Client: This site on mycoredoxin from Nakamurella mixes greasy side chains with charged and polar ones, so a binder has to cover the former without leaving the latter short of partners. I have an antibody Fv to start from.

The target: MSDLTVYSASWCPFSQMLLADLQEAGIDYTEIDVDHDDAAAELVKSLNNGNRTVPTVVFADGSSLTNPPVDQVAARLGV

The starting Fv: VH: QVQLVQSGAEVKKPGSSVKVSCKASGGTFYRRLVSWVRQAPGQGLEWMGSIIPARDKTNYAQKFQGRVTITADESTSTAYMELSSLRSEDTAVYYCARTDTTPSEHWGQGTLVTVSS VL: DIQMTQSPSSVSASVGDRVTITCRASQGIDGYLNWYQQKPGKAPKLLIYAVSNLNSGVPSRFSGSGSGTDFTLTISSLQPEDFATYYCQQIFKGSTFGQGTKVEIK

Predicted starting complex, target first:
Amino acid sequence: MSDLTVYSASWCPFSQMLLADLQEAGIDYTEIDVDHDDAAAELVKSLNNGNRTVPTVVFADGSSLTNPPVDQVAARLGV
Amino acid sequence: QVQLVQSGAEVKKPGSSVKVSCKASGGTFYRRLVSWVRQAPGQGLEWMGSIIPARDKTNYAQKFQGRVTITADESTSTAYMELSSLRSEDTAVYYCARTDTTPSEHWGQGTLVTVSS
Amino acid sequence: DIQMTQSPSSVSASVGDRVTITCRASQGIDGYLNWYQQKPGKAPKLLIYAVSNLNSGVPSRFSGSGSGTDFTLTISSLQPEDFATYYCQQIFKGSTFGQGTKVEIK
Repeated sequence: MSDLTVYSASWCPFSQMLLADLQEAGIDYTEIDVDHDDAAAELVKSLNNGNRTVPTVVFADGSSLTNPPVDQVAARLGV
Repeated sequence: QVQLVQSGAEVKKPGSSVKVSCKASGGTFYRRLVSWVRQAPGQGLEWMGSIIPARDKTNYAQKFQGRVTITADESTSTAYMELSSLRSEDTAVYYCARTDTTPSEHWGQGTLVTVSS
Repeated sequence: DIQMTQSPSSVSASVGDRVTITCRASQGIDGYLNWYQQKPGKAPKLLIYAVSNLNSGVPSRFSGSGSGTDFTLTISSLQPEDFATYYCQQIFKGSTFGQGTKVEIK
């Protein structure tokens, strides 16, 4: 299981673009679709002032980024 | 810098098809969202569909489902929109737009497609 | 498809006026709402994304607000270059534009 979790939705182009960039960069992640996981949707709301904003990225230390560019994710991971 | 250059204006007869191209230069093409939007003379914007080539992900407006096909060619950094069974109400300027992850957005110059008998 | 209804269809205003444009979605769109500006003969320009975030280079007199199904674009003090047609766009499931609001000089 990777240390990076990406909360996404299949209809969200920004989620899909971030996932494409992560894949191209060779960064492992776990993807969770918020439309099919109520607990994930609640977590995303808690991280985004009550909004189901995707993509939301959560790191192993519990910190998060909302709609980050891939370069910011890579920097946080030290890669 | 990002530029989108579309194919030239076309005049088509009812019942035929049109395929408009949108060539991207500067910046990433394959992992970005390309959308097609049209605007009939004096009318508002109408979203037709989109593609993210790297995700093999297309999406079409219900109105155009069955008549529109959106494709992309990575080797030429070109997206295509093909609209079939043309009618006079399909006369419009057709735009492509590319959306980046930090949502900067670049639009092509537009392609006028005129459908007349 | 999600329908987007803008009002008013047009607004006649003077430089310095506060202009408010509303957009209503036929269902909740979870904040996936953009605003565009379009001038005659030009491609549309993205102004605001995700309800309230100004796109790079957009003046601070533009603001967006709303939630659920009801959204508002506000121009706090209209400038000569703001006379244009404005569109909302949902990108929650597919995409749909509103029918547009023309802002014209009084």

Consultant: Every structure and binding effect here comes from computation, not measurement. Numbering runs sequentially along each chain, without an antibody scheme. Binder residues are marked heavy or light, and all others belong to the target.

Client: Heavy L33 rests on P13 and M17, and heavy T101 on M17. Is binding impaired by heavy L33D with heavy T101A?

Consultant: Yes, it's predicted to be impaired. The pose shifts, the aspartate finds no steady partner, and the alanine only grazes N67 and P69. A charge probably suits this nonpolar patch poorly, though either substitution could contribute.

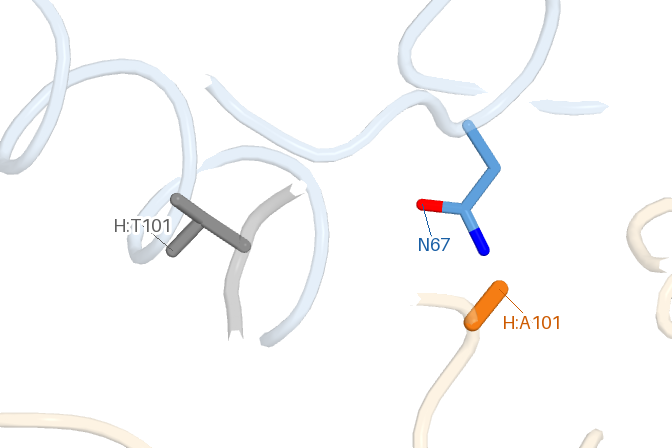
Heavy T101A near N67, with the old binder overlaid on the new pose, the old side chain gray, the new orange and the target blue. Only one of the repeated predictions is pictured each time, with dashes for its possible hydrogen bonds; the description keeps to bonds found in a majority of the models.

Client: Light F92 lies against W11. If light F92I were paired with heavy L33D, would binding suffer?

Consultant: Yes, predicted binding suffers badly. The pose shifts and neither new residue holds a contact, suggesting the cost of losing two hydrophobic supports together.

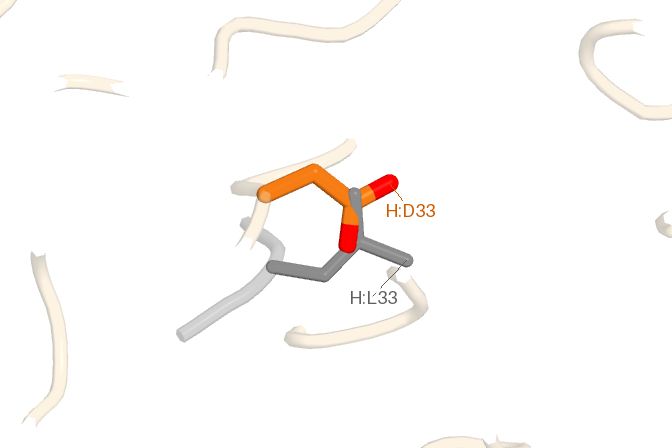
Heavy L33D, with the old binder overlaid on the new pose.

Client: Heavy R32 touches M17 and forms a salt bridge with D21, while heavy A54 grazes A20. Would a variant with heavy R32Y and heavy A54G bind any differently?

Consultant: Yes, far more weakly, by prediction. The tyrosine just brushes M17, the glycine has no steady contact, and heavy R31 also loses its bridge to D21. New contacts from heavy Y30 to V70 and D71 apparently cannot repay leaving that acid unpaired.

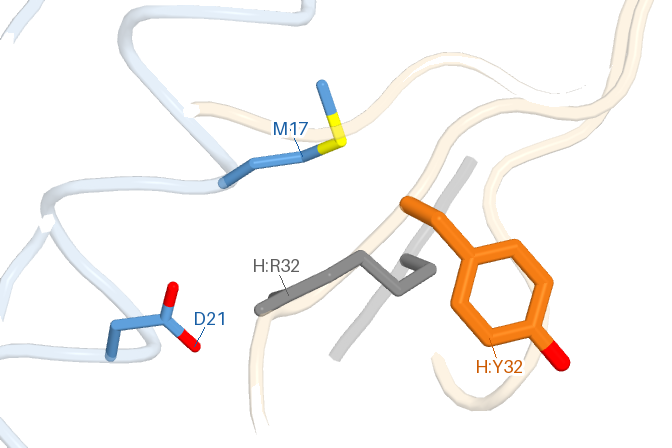
Heavy R32Y beside M17 and D21.

Client: Heavy D100 skims F14 and M17, next to heavy T101 on M17. Does heavy D100E with heavy T101K compromise recognition?

Consultant: Yes, in the model it does. Neither longer, charged side chain settles on the target, so lost packing around M17 may be responsible.

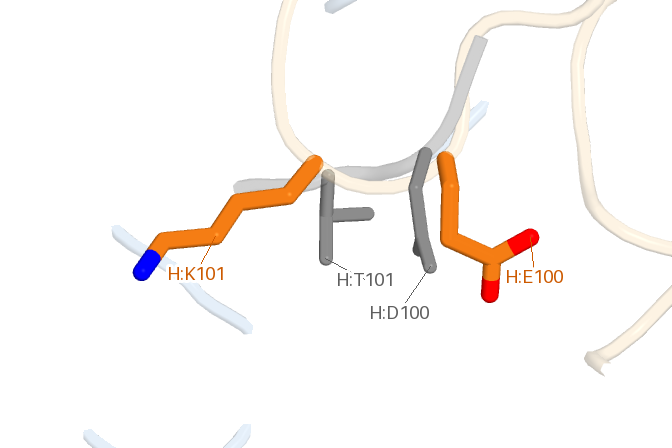
Heavy D100E and heavy T101K, with the old binder overlaid on the new pose.

Client: Light Y32 touches W11 and hydrogen-bonds to the V54 backbone. Is binding impaired by light Y32E with heavy T101R?

Consultant: No, predicted binding is preserved, though without a gain the starting Fv remains the working design. The arginine lies along M17 and L18 and hydrogen-bonds to N67 and the P68 backbone, while the glutamate merely grazes V54. Gains on one chain may offset losses on the other.

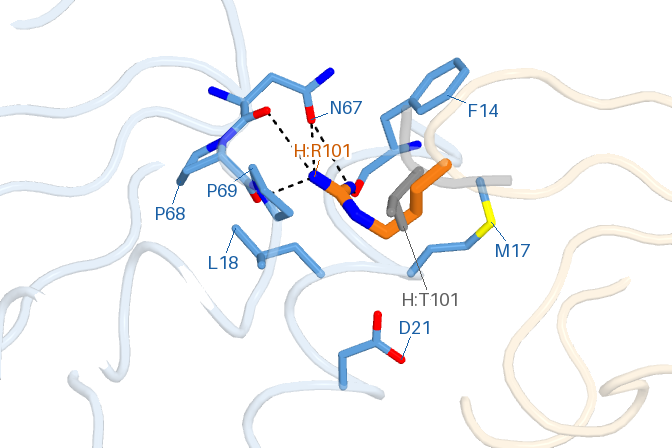
Heavy T101R among M17, L18, N67 and P68.

Client: Heavy R55 hydrogen-bonds to Q16 and lies across Q16, L19 and A20. If heavy R55Y and heavy T101G were made, would binding suffer?

Consultant: No, it's expected to hold steady. The tyrosine has no lasting contact and the glycine brushes N67, but a shifted pose may compensate: heavy L33 and light Y32 reach F14, and light D30 gains a backbone hydrogen bond with T53.

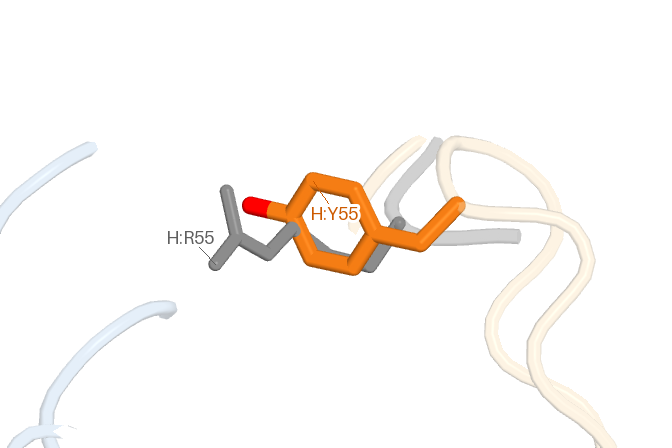
Heavy R55Y, with the old binder overlaid on the new pose.

Client: Would heavy R55F with light Y32L, replacing the hydrogen-bond partners of Q16 and V54, change binding?

Consultant: No, the prediction is essentially the same. The phenylalanine meets Q16 and the leucine W11, without those bonds. The pose shifts and heavy R31 gains a salt bridge to E24, perhaps helping to balance the loss.

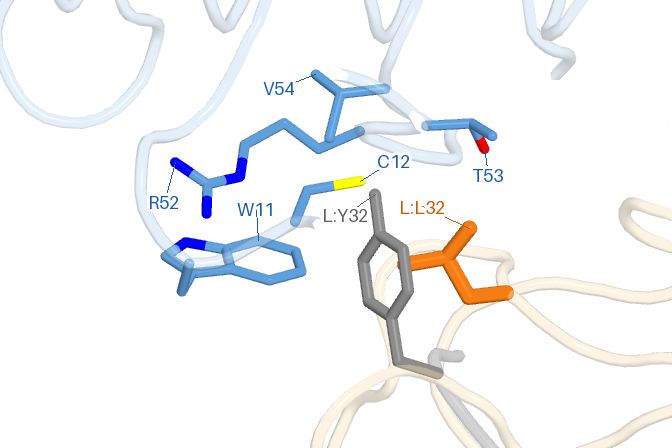
Light Y32L near W11, T53 and V54.

Client: Light K93 leans on W11, and heavy L33 on P13 and M17. Does heavy L33E with light K93Y compromise recognition?

Consultant: Yes, modelled recognition is compromised. The tyrosine keeps W11, but the glutamate retains only P13. Heavy P103 also leaves F14, and light Y32 leaves W11. Again, an acid on nonpolar surface is a plausible cause.

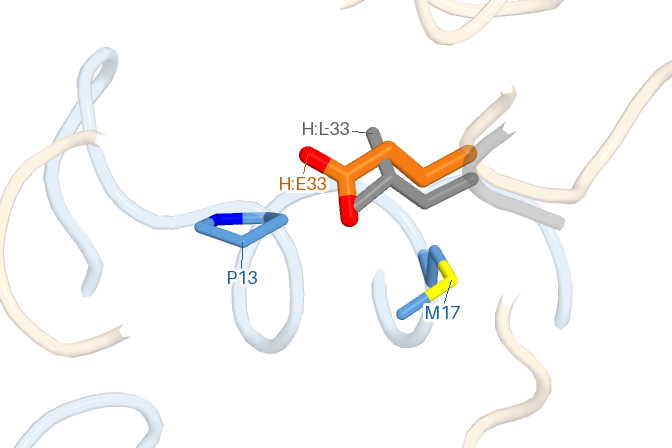
Heavy L33E beside P13 and M17.

Client: Light G31 has no steady contact, and light I91 sits against F14. Is binding impaired by light G31D with light I91L?

Consultant: Not at all; it's predicted to be enhanced, and this variant becomes the working design. The aspartate touches N51 and hydrogen-bonds to T53, while light Y32 gains a bond to the R52 backbone. The leucine only grazes W11, so the polar loop contacts seem the likelier explanation, although neither substitution appears alone.

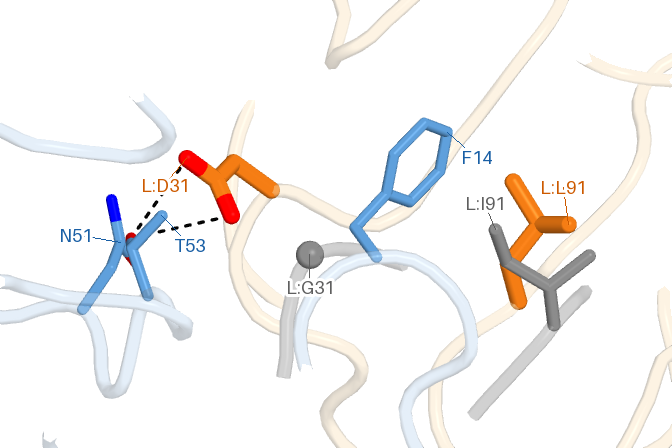
Light G31D and light I91L with F14, N51 and T53.

Client: Heavy L33 still covers P13 and M17, and heavy D100 skims F14 and M17. If heavy L33A and heavy D100E were added, would binding suffer?

Consultant: Yes, computed binding suffers. The alanine scarcely reaches P13 and M17, and the glutamate only brushes F14. This suggests that heavy position 33 needs bulk as well as nonpolar character, though the glutamate may share the blame.

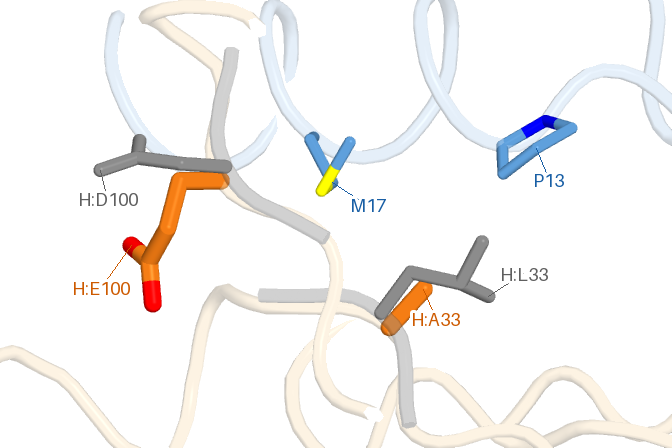
Heavy L33A and heavy D100E near P13 and M17.

Client: Would heavy R32L and light K93R make a difference, given that heavy R32 engages M17 and D21, and light K93 touches W11?

Consultant: Yes, weaker binding is predicted. The leucine loses the D21 bridge and hardly meets M17. The new arginine keeps W11 and bridges to D35, but sits near the positive R52. The lost bridge and that repulsion probably outweigh the new pairing.

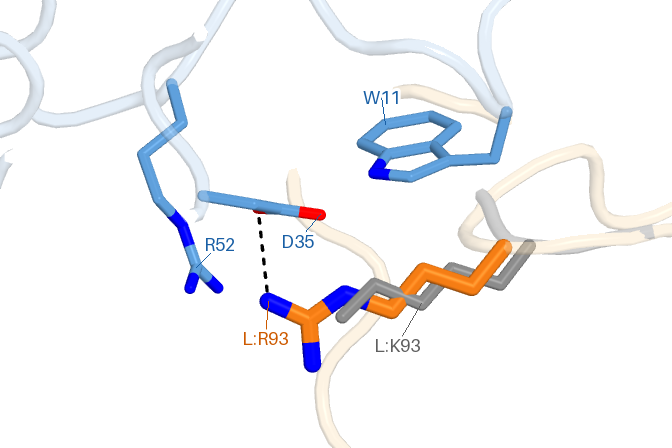
Light K93R among W11, D35 and R52.

Client: Heavy R31 touches A20 and E24 and bridges to D21; light F92 rests on W11. Does heavy R31E with light F92P compromise recognition?

Consultant: Yes, according to the prediction. The proline still meets W11 and the glutamate A20, but an acid now sits near E24 and the bridge to D21 is gone. Reversing the charge against this acidic helix likely hurts, though contacts change elsewhere too.

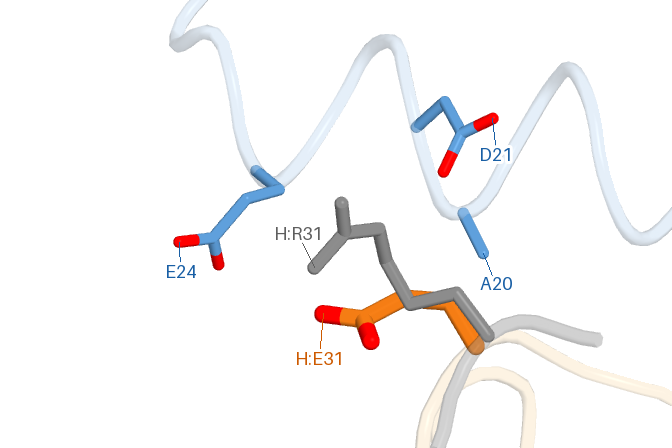
Heavy R31E facing A20, D21 and E24.

Client: Heavy I52 contacts P13 and Q16 in the working design. Is binding impaired by heavy I52L together with light F92Y, at that same W11 contact?

Consultant: No, predicted binding is enhanced, and both substitutions join the working design. The leucine lies on Q16 and M17, the tyrosine keeps W11, and heavy R31 adds a bridge to E24, although the light chain loses two polar links to R52. A better fit along the helix may explain it, but the credit can't be divided.

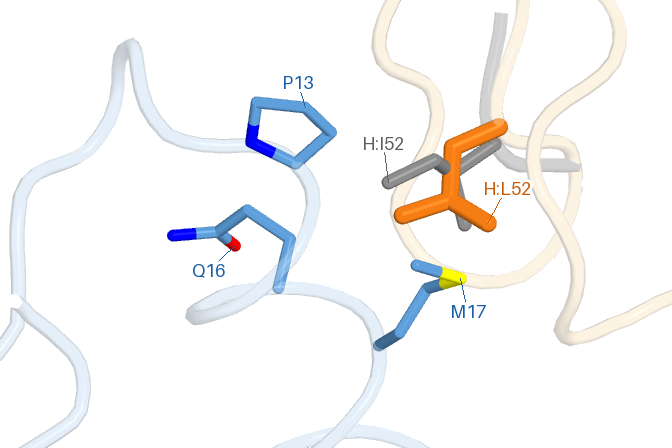
Heavy I52L beside P13, Q16 and M17.

Client: Heavy T102 and heavy P103 now lack steady contacts. If heavy T102H and heavy P103G were made, would binding suffer?

Consultant: No, it holds steady in the model, and the working design stays. The histidine reaches F14 and N67, the glycine stays free, and heavy T101 loses M17, possibly an even trade.

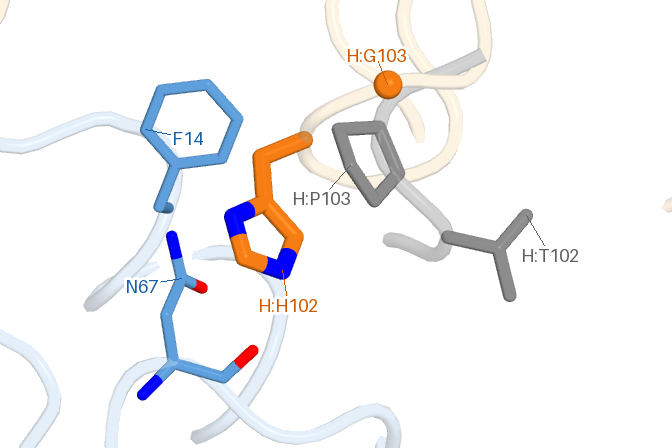
Heavy T102H and heavy P103G near F14 and N67, with the old binder overlaid on the new pose.

Client: Heavy K57 now touches Q16, while heavy P53 has no steady partner. Would heavy P53S with heavy K57T bind any differently?

Consultant: No, essentially no difference is predicted, and neither is kept. Both new residues stay off the target, and heavy R31 loses its E24 bridge. The contacts don't explain why these losses cost so little.

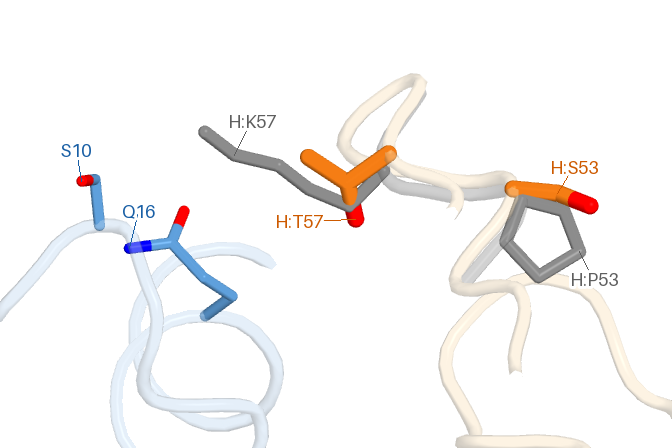
Heavy P53S and heavy K57T with S10 and Q16.

Client: In the working design heavy R31 bridges to both D21 and E24, and light D30 touches N51. Does heavy R31M with light D30S compromise recognition?

Consultant: Yes, it's expected to. The methionine lies against A20, D21 and E24 but cannot form salt bridges, and the serine only skims N51, R52 and T53. Packing seems a poor replacement for charge, though the looser loop contact may matter too.

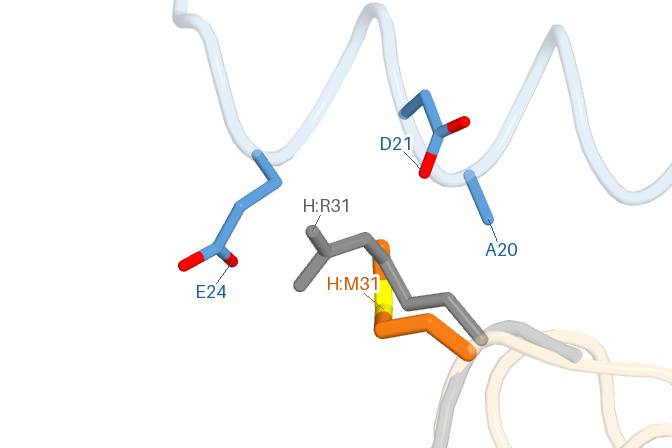
Heavy R31M against A20, D21 and E24.

Client: Heavy L52 contacts Q16 and M17, and heavy T101 also meets M17. Is binding impaired by the reversion heavy L52I with heavy T101Y?

Consultant: Yes, predicted binding is impaired. The isoleucine returns to P13 and Q16, and the tyrosine spreads over M17, L18, D21 and P69, hydrogen-bonding to D21 and the M17 backbone. However, heavy R31 loses its E24 bridge, and light D31 and light Y32 lose packing against T53. The reversion or the bulky ring may unsettle the wider fit.

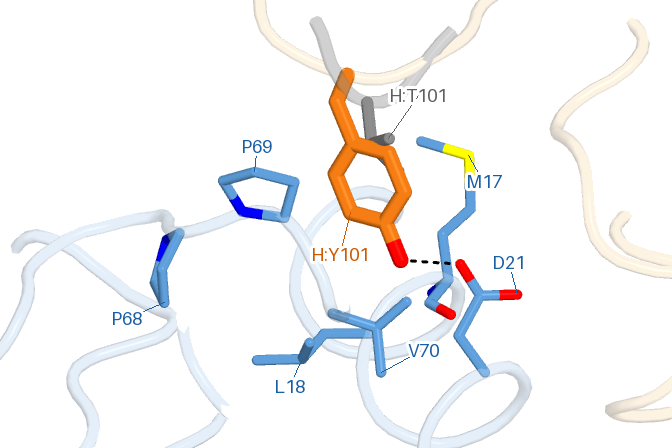
Heavy T101Y among M17, L18, D21 and P69.

Client: Which design comes out best overall?

Consultant: The one carrying heavy I52L with light G31D, light I91L and light F92Y. It's predicted to bind far better than the start, with a confidently modelled interface.

Its sequence: VH: QVQLVQSGAEVKKPGSSVKVSCKASGGTFYRRLVSWVRQAPGQGLEWMGSILPARDKTNYAQKFQGRVTITADESTSTAYMELSSLRSEDTAVYYCARTDTTPSEHWGQGTLVTVSS VL: DIQMTQSPSSVSASVGDRVTITCRASQGIDDYLNWYQQKPGKAPKLLIYAVSNLNSGVPSRFSGSGSGTDFTLTISSLQPEDFATYYCQQLYKGSTFGQGTKVEIK

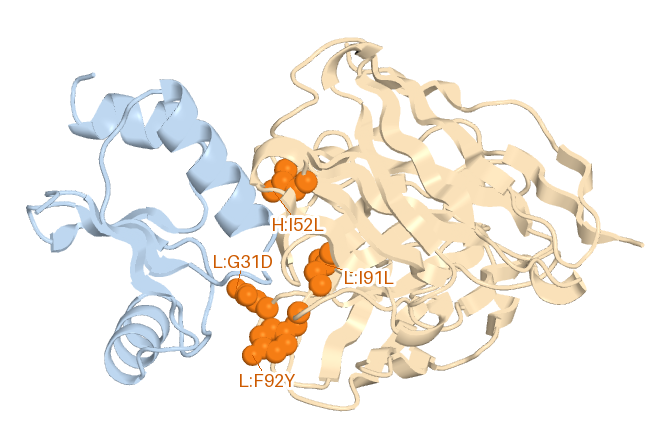
The final complex, with the target pale blue, the binder pale orange and the changed side chains as orange spheres.

Client: So what does this target want from a binder?

Consultant: The predictions favor arginines at heavy 31 and 32, facing the acidic patch of D21 and E24, and leucines at heavy 33 and 52, covering P13, Q16 and M17. On the light chain they favor an aspartate at 31 to hydrogen-bond with T53, and an aromatic residue at 92 against W11, alongside light Y32 and light K93. Heavy positions 53, 55, 57, 102 and 103 look more tolerant, as does light 32 when other contacts compensate.

They argue against acids or a small side chain at heavy 33, removing either positive charge at heavy 31 and 32, and possibly glutamate at heavy 100. Extra contacts from heavy 101 bring no net predicted gain in these variants. Because the substitutions all come in pairs, each preference for a single position remains an inference.